# Side-chain chemistry of a nanobody against the RQC P-site tRNA stabilizing factor

The site on the bacterial RQC P-site tRNA stabilizing factor posed a mixed chemical problem. A loop rich in lysine and arginine lay beside hydrophobic side chains from strands and helices, so a binder faced both charges that are costly to remove from water and nonpolar surface that is readily buried.

Target sequence: MRLDKFLKTSRVIKRRTLAKEVCDRGQVEVNGRIAKAGTVVKPGDVLLVRFGSKTLKVEILSVRENVPAKLAAEMYRLIEETT

Starting nanobody: AVQLQASGGGFVQPGGSLRLSCAASGFTNNIYTSGWFRQAPGKEREFVSAIRSGSGTTYYADSVKGRFTISRDNSKNTVYLQMNSLRAEDTATYYCARDFSWMPGDPSSESNYDVWGQGTQVTVSS

Co-folded model of the target and the binder:
Amino acid sequence: MRLDKFLKTSRVIKRRTLAKEVCDRGQVEVNGRIAKAGTVVKPGDVLLVRFGSKTLKVEILSVRENVPAKLAAEMYRLIEETT
Amino acid sequence: AVQLQASGGGFVQPGGSLRLSCAASGFTNNIYTSGWFRQAPGKEREFVSAIRSGSGTTYYADSVKGRFTISRDNSKNTVYLQMNSLRAEDTATYYCARDFSWMPGDPSSESNYDVWGQGTQVTVSS
């Protein structure tokens, strides 16, 4: 699954255009490496997302398409968060 | 799946108080916004209050400021709405909702909320 699609489908970032923009600014790492919006992600991958002073670190659990809202948070495990 | 259960409604006289609860069950992450909305018969559902999980920032509709207080208990995955100085116009079904987005939208917009509870009735009458 594309990184930007994952961020949208998991509802970490609800708007795909914003998810793409965040990736294009180099604000997302996959397994410790800066990634692009089109980077393919899979279960077991670790994401680090930065936005301003806020950071989020998650492990991908699922990359299924068309996930209902109430199941979206089950697509990842929260590792670490700063606010 | 995440499920929300709203409770604590009832009958109360004008000037009275009630405490609503919204308990979450199922898989939940710590990154969400919890909101309260209400709908009186024949009216549109309207925003009441919200709280951000991370920052703890609170939001209130003008009609409830100074009377209602939103709070949370992370150990129980529960959000509360303390309603004081109740008025007849507060009579409504109260719904809780949760936004799971790490980058959340406007907390007063019901379209930003991903999961909704069933609602609990509040009736303010003499």

All structures and binding outcomes here were predicted from computed interfaces, and none was measured. Numbering runs sequentially along each chain and follows no antibody scheme.

In the starting model, the nanobody's CDR3 ran along the target's loop from Arg11 to Lys14 and reached the neighbouring strands. CDR1 also touched the strands and, with the amino terminus, met the target helix bearing Lys70 and Glu74. Each variant was made from and compared with the current lead, initially this starting design.

## Aspartate 99 to isoleucine

The aspartate 99 to isoleucine variant was predicted to be a weaker binder than the current lead. In CDR3, Asp99 had formed a salt bridge with target Lys14, which a hydrocarbon side chain cannot do. The variant could not be placed reliably on the target, so the lost charge pair was only a likely cause.

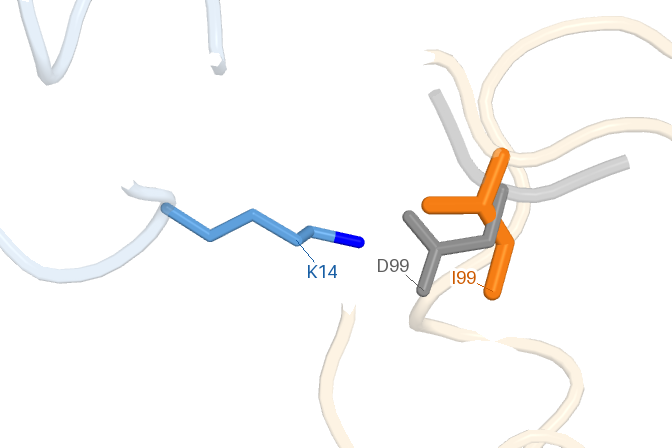
Aspartate 99 to isoleucine beside target Lys14, with the old side chain in gray, the new one in orange and the target in blue. These views use one predicted model apiece and draw its polar contacts as dashes; the text follows the consensus of the predictions, so the two can differ.

## Aspartate 114 to asparagine

Carrying aspartate 114 to asparagine, the modelled complex appeared less stable than that of the current lead. This CDR3 aspartate had paired with target Arg11 and Lys14 and rested against Ala69. No dependable pose emerged, but because asparagine keeps the shape and drops the charge, the result suggested that the charge mattered.

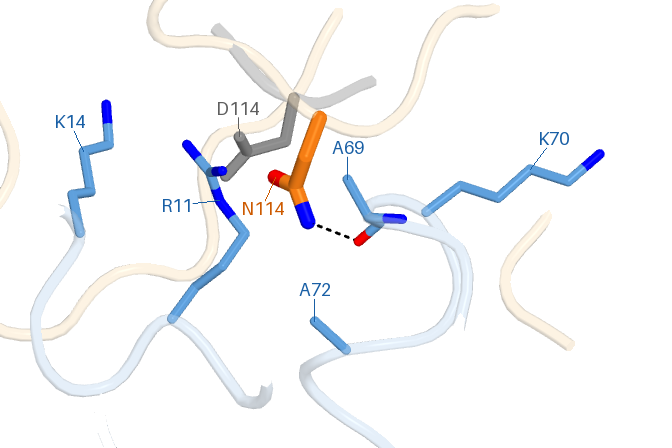
Aspartate 114 to asparagine, with target Arg11, Lys14, Ala69, Lys70 and Ala72.

## Phenylalanine 100 to leucine

Phenylalanine 100 to leucine gave a large gain in predicted affinity, and the variant became the current lead. Both side chains at this CDR3 position only grazed target Arg11 and Ala69. Nearby, binder Trp102 gained contact with target Glu81, and binder Asp114 shifted its packing from target Ala69 to Lys14. The smaller side chain may have let the loop settle better, though its own contacts did not explain the gain.

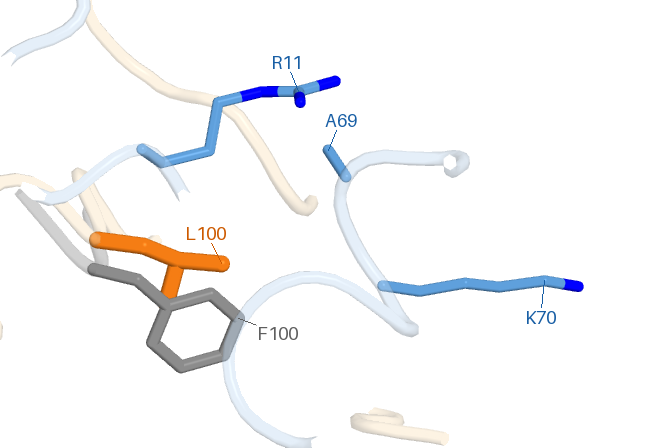
Phenylalanine 100 to leucine, with target Arg11, Ala69 and Lys70.

## Aspartate 99 to glycine and serine 101 to tyrosine

Following aspartate 99 to glycine and serine 101 to tyrosine, predicted binding was greatly reduced. Ser101 in CDR3 had hydrogen bonded to the backbone of target Arg11 and Val12 and lain against Lys14, the partner of binder Asp99. Glycine removed a charge, and tyrosine may have crowded the loop, but the pose was uncertain and the effects could not be separated.

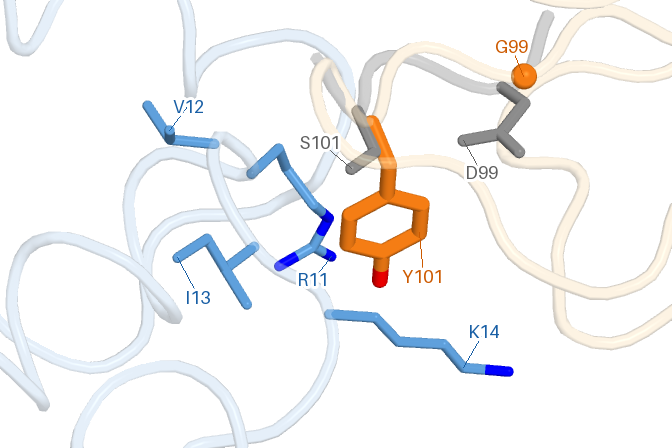
Aspartate 99 to glycine and serine 101 to tyrosine, with target Arg11 through Lys14.

## Tryptophan 102 to valine

As a variant of the current lead, tryptophan 102 to valine was a far weaker predicted binder, with no reliable pose. Trp102 in CDR3 had nestled among target Val12, Val49, Phe51, Lys54, Leu56 and their neighbours, hydrogen bonding to Glu81 and pairing its backbone with that of Val12. Valine is hydrophobic too, but was probably too short to cover this surface.

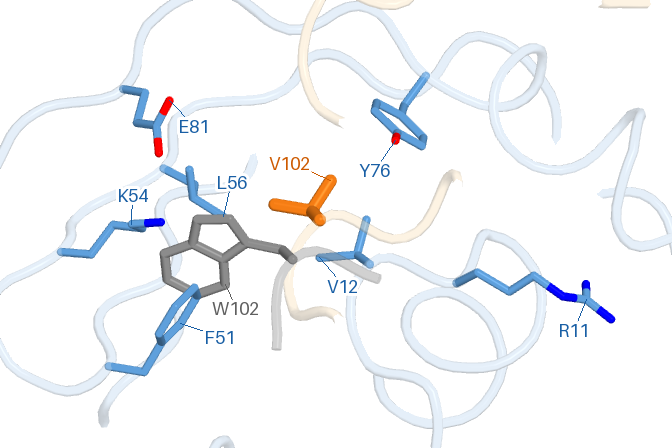
Tryptophan 102 to valine, with target residues including Val12, Phe51, Lys54, Leu56 and Glu81.

## Valine 115 to tyrosine

With valine 115 to tyrosine, the computed complex appeared much less stable. Val115, at the end of CDR3, had leaned on target Lys70, whereas tyrosine found no lasting partner. CDR3 gained hydrogen bonds to the target's basic loop, but binder Ala1 lost its hold on target Lys70, Leu71 and Glu74. The larger ring may have displaced the amino terminus from the helix.

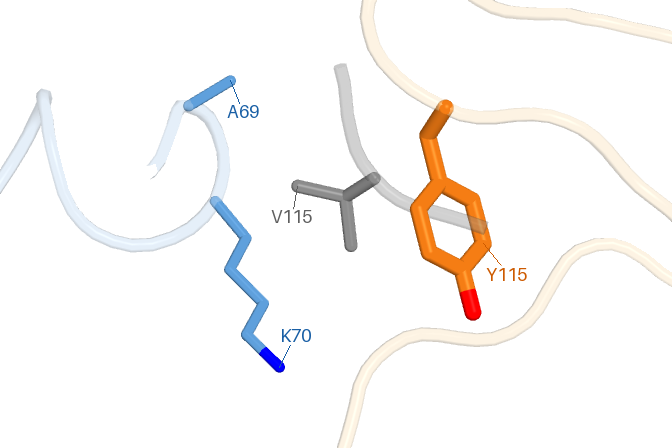
Valine 115 to tyrosine, with target Ala69 and Lys70.

## Asparagine 29 to aspartate and serine 101 to phenylalanine

Asparagine 29 to aspartate with serine 101 to phenylalanine brought a large loss of predicted affinity. In the current lead, Asn29 of CDR1 hydrogen bonded to target Tyr76, and binder Ser101 to the backbone of the basic loop. Aspartate lacks the amide donor, and phenylalanine replaces a hydroxyl with a bulky ring. Either could have been responsible, and the variant's placement remained unresolved.

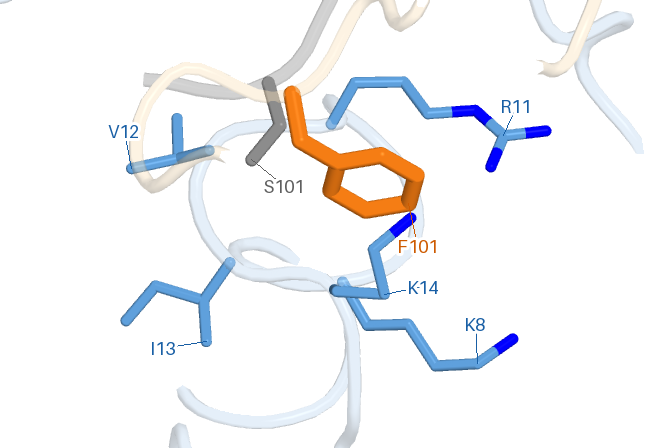
Serine 101 to phenylalanine, with target Lys8 and Arg11 through Lys14.

## Methionine 103 to leucine

After methionine 103 to leucine, predicted binding was enhanced, and the edit was carried forward. This CDR3 residue kept its backbone hydrogen bond with target Val12 and its packing against Ile13 and Phe51, but no longer reached Leu18. The contacts alone did not account for the gain. Leucine, being less flexible, may have paid less to become ordered on binding.

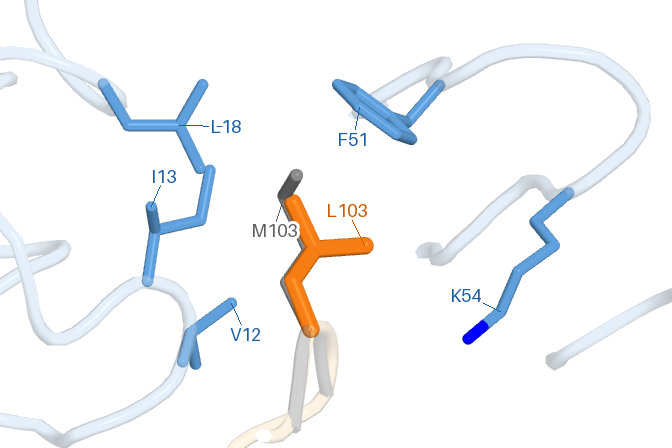
Methionine 103 to leucine, with target Val12, Ile13, Leu18, Phe51 and Lys54.

## Phenylalanine 27 to arginine

The phenylalanine 27 to arginine variant was expected to bind far more weakly than the current lead. The CDR1 ring had covered target Ala73 and Glu74, while arginine merely brushed Glu74 and formed no salt bridge. Binder Ala1 and Asn29 also lost contacts, although CDR3 added some. This part of the helix seemed to suit a flat nonpolar face better than an opposite charge.

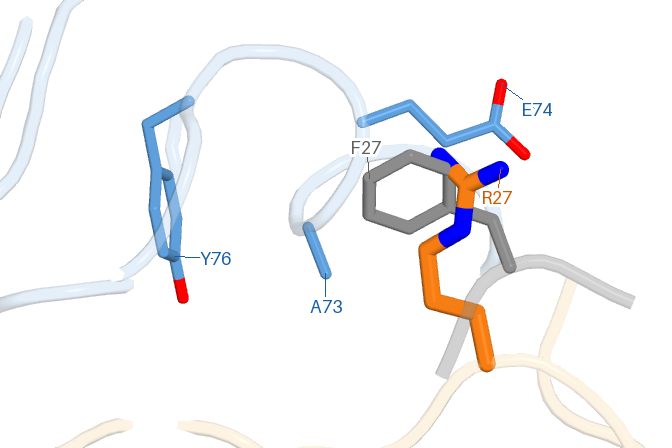
Phenylalanine 27 to arginine, with target Ala73, Glu74 and Tyr76.

## Tryptophan 102 to methionine

Carrying tryptophan 102 to methionine, the modelled complex appeared far less stable and had no well-defined arrangement. Methionine is long and nonpolar, but presumably could not reproduce the broad, rigid face that the indole had presented to target Val49, Phe51 and Leu56.

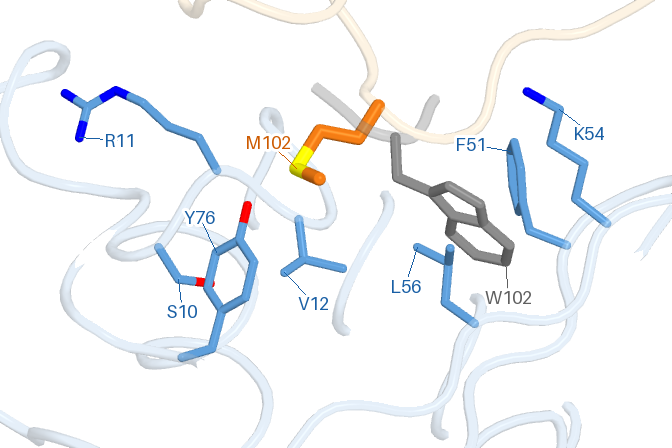
Tryptophan 102 to methionine, with target residues including Val12, Phe51, Lys54 and Leu56.

## Tryptophan 102 to serine

Tryptophan 102 to serine produced a large drop in predicted affinity. The new contacts could not be assigned, but so small and polar a side chain would be expected to leave the hydrophobic patch between target Val12 and the strands uncovered.

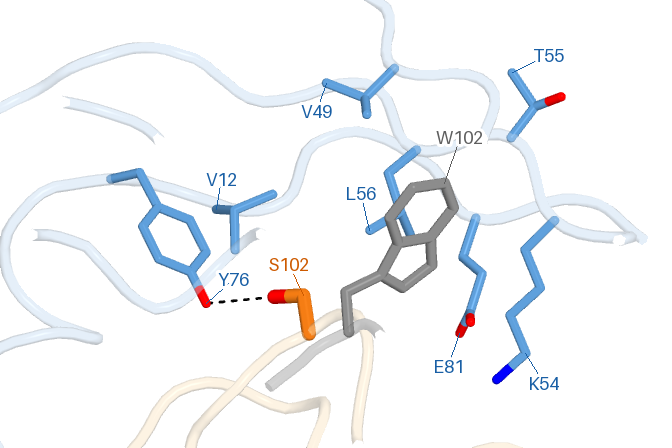
Tryptophan 102 to serine, with target residues including Val12, Val49, Lys54 and Leu56.

## Proline 104 to tyrosine and asparagine 112 to aspartate

Following proline 104 to tyrosine and asparagine 112 to aspartate, computed binding was enhanced, and both CDR3 edits entered the current lead. Proline had made no consistent contact, whereas tyrosine lay against target Ile13, Leu18, Val22 and Phe51. Binder Asp112 kept the backbone hydrogen bond to target Lys14, packed against that residue and added a salt bridge with Arg15.

Elsewhere, binder Leu103 gained a backbone hydrogen bond with target Lys14, while binder Ser101 lost its bonds to the target backbone. Covering nonpolar surface and pairing a charge were both plausible benefits, but neither edit was tested alone.

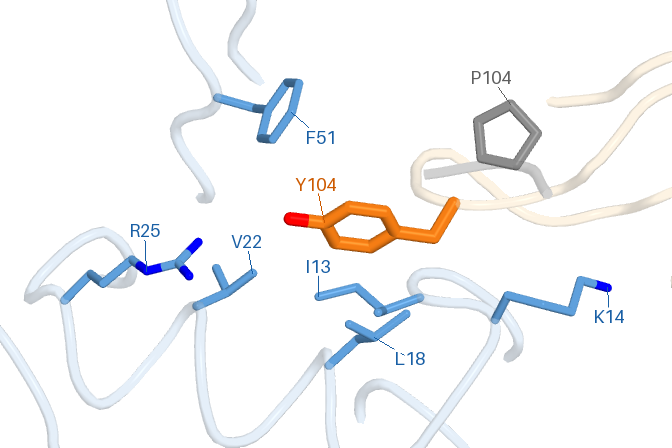
Proline 104 to tyrosine, with the old binder laid onto the new pose near target residues including Ile13, Leu18, Val22 and Phe51.

## Leucine 100 to phenylalanine

Returning leucine 100 to phenylalanine made a much weaker predicted binder than the current lead. Either residue only skimmed the target around Arg11 and Ala69. Binder Val2 lost its packing against target Lys70, although binder Arg52 gained a salt bridge with target Glu81. The preference for leucine thus held in a second background, again probably through an indirect effect on fit.

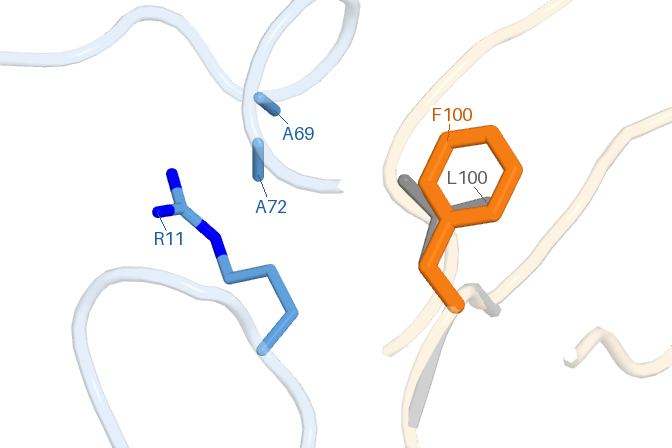
Leucine 100 to phenylalanine, with target Arg11, Ala69 and Ala72.

## Aspartate 99 to serine

With aspartate 99 to serine, the predicted complex appeared much less stable and lacked a trustworthy pose. Serine is polar but cannot form the salt bridge to target Lys14. Together with the isoleucine result, this pointed to a need for negative charge here.

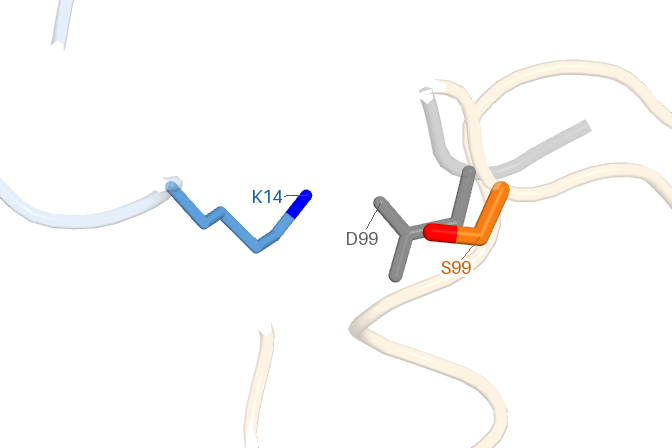
Aspartate 99 to serine, with target Lys14.

## Leucine 100 to tyrosine

Leucine 100 to tyrosine led to a large loss of predicted affinity. Tyrosine settled against target Ala73, where leucine had made only glancing contacts nearby. However, binder Val2 lost its backbone hydrogen bond and packing with target Lys70, and binder Tyr104 left target Ile13. The ring seemed to gain its contact at the expense of the wider interface.

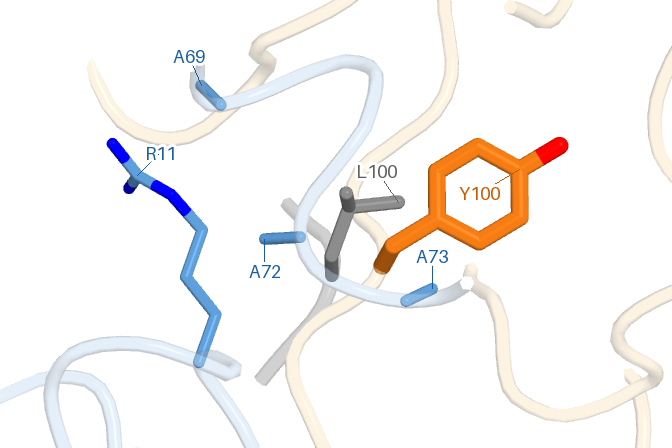
Leucine 100 to tyrosine, with target Arg11, Ala69, Ala72 and Ala73.

## Aspartate 99 to threonine and tryptophan 102 to tyrosine

After aspartate 99 to threonine and tryptophan 102 to tyrosine, modelled binding was sharply reduced and the pose was uncertain. Threonine removed the charge facing target Lys14, and tyrosine offered the strands a smaller ring. Since other neutral residues at binder position 99 had already fared poorly alone, this pair could not show whether tyrosine might replace tryptophan.

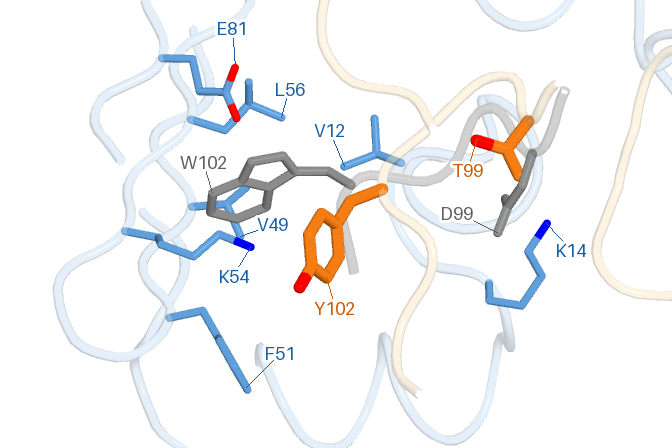
Aspartate 99 to threonine and tryptophan 102 to tyrosine, laid onto the earlier design's pose near target residues including Lys14, Val49, Phe51 and Leu56.

## Isoleucine 31 to lysine and tryptophan 102 to glutamine

The variant combining isoleucine 31 to lysine with tryptophan 102 to glutamine was predicted to be a far weaker binder. Ile31 of CDR1 had contacted target Leu56, Leu78 and Glu81, adjoining the patch under the binder's tryptophan. Both edits put polar groups where nonpolar surface had been buried. That was a plausible penalty, but no clear pose emerged and the share of each was unknown.

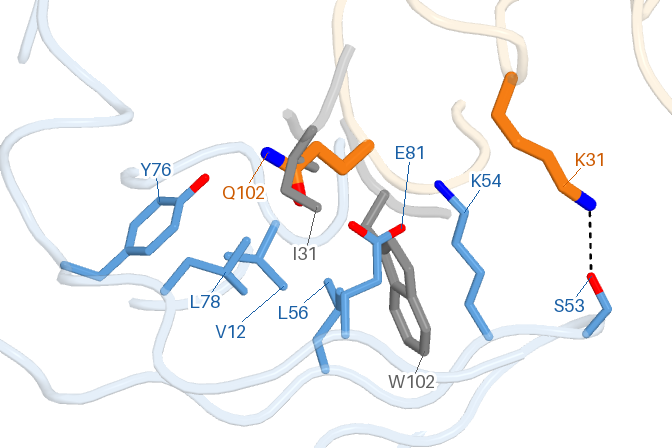
Isoleucine 31 to lysine and tryptophan 102 to glutamine, with target residues including Val12, Leu56, Leu78 and Glu81.

## Asparagine 30 to tyrosine

Carrying asparagine 30 to tyrosine, the computed complex appeared less stable than that of the current lead. The CDR1 asparagine had lightly touched target Leu78 and Glu81, while tyrosine lay against Ala73 and Tyr76. Binder Asn29 traded its hydrogen bond to target Tyr76 for bonds to Leu78, and binder Val2 lost packing with target Lys70. The rearrangement apparently cost more than the new contacts returned.

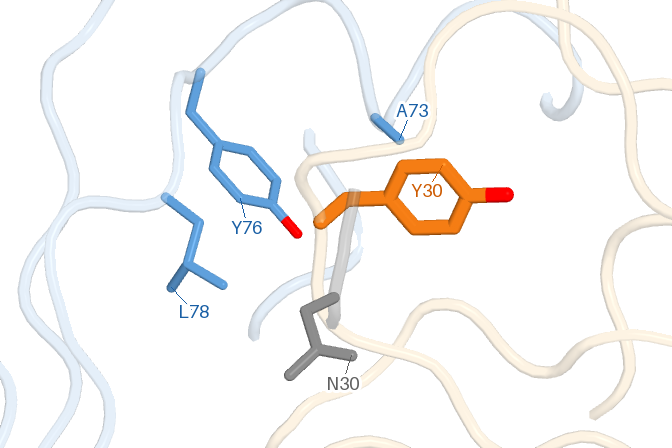
Asparagine 30 to tyrosine, with the old binder laid onto the new pose beside target Ala73, Tyr76 and Leu78.

## Asparagine 30 to arginine and leucine 100 to glutamine

Asparagine 30 to arginine with leucine 100 to glutamine gave a large loss of predicted affinity. Arginine rested on target Leu78, and glutamine hydrogen bonded to the backbone of target Ala69. Meanwhile, binder Phe27 came away from target Ala73 and Glu74, and binder Ala1 from target Leu71. Poorer packing along the helix may have explained the result, which could not be assigned to either edit.

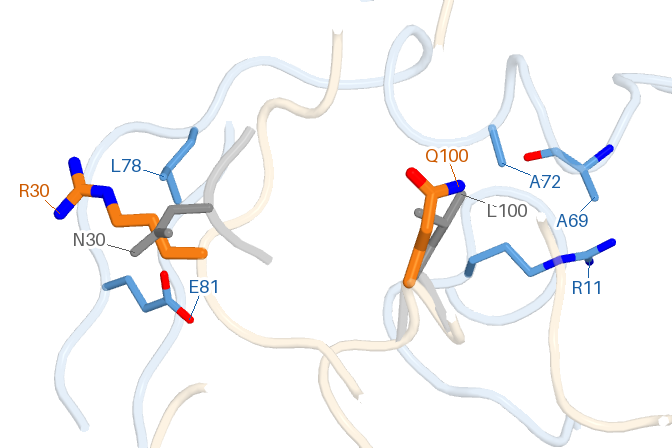
Asparagine 30 to arginine and leucine 100 to glutamine, with target Arg11, Ala69, Ala72, Leu78 and Glu81.

## The final design

The best design overall combined phenylalanine 100 to leucine, methionine 103 to leucine, proline 104 to tyrosine and asparagine 112 to aspartate. It was predicted to bind far better than the start, and its interface was modelled with confidence.

Final nanobody: AVQLQASGGGFVQPGGSLRLSCAASGFTNNIYTSGWFRQAPGKEREFVSAIRSGSGTTYYADSVKGRFTISRDNSKNTVYLQMNSLRAEDTATYYCARDLSWLYGDPSSESDYDVWGQGTQVTVSS

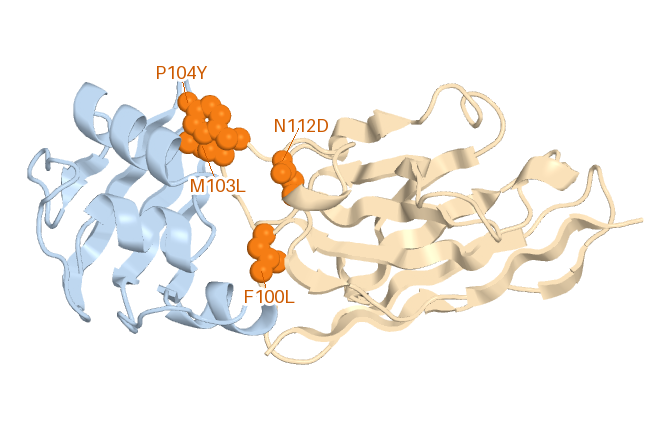
The whole final complex, with the target in pale blue, the binder in pale orange and the side chains that differ from the start as orange spheres.

## What this target wants from a binder

Against the target's basic loop, the predictions favored carboxylates: binder Asp99 facing target Lys14, and binder Asp114 facing target Arg11 and Lys14. Across the hydrophobic surface beside it, they favored the binder's broad Trp102 ring and Leu103, with their backbones hydrogen bonded to the target loop. Binder Tyr104 and Asp112 were favored as a pair, extending the packing to target Leu18 and Val22 and the charge pairing to target Arg15.

Along the helix bearing target Lys70, the preferred binder residues were a nonpolar, nonaromatic Leu100, a compact Val115 and an aromatic Phe27, with the amino terminus lying against the target. A small Ser101, a hydrophobic Ile31 and a hydrogen-bonding Asn29 also stayed in the binder, though these were only ever changed in paired edits.

The predictions argued against neutralizing binder positions 99 or 114, shrinking 102, putting arginine at 27, or placing aromatic rings at 30, 100 or 115. They favored new contacts that left the existing hold on that helix intact.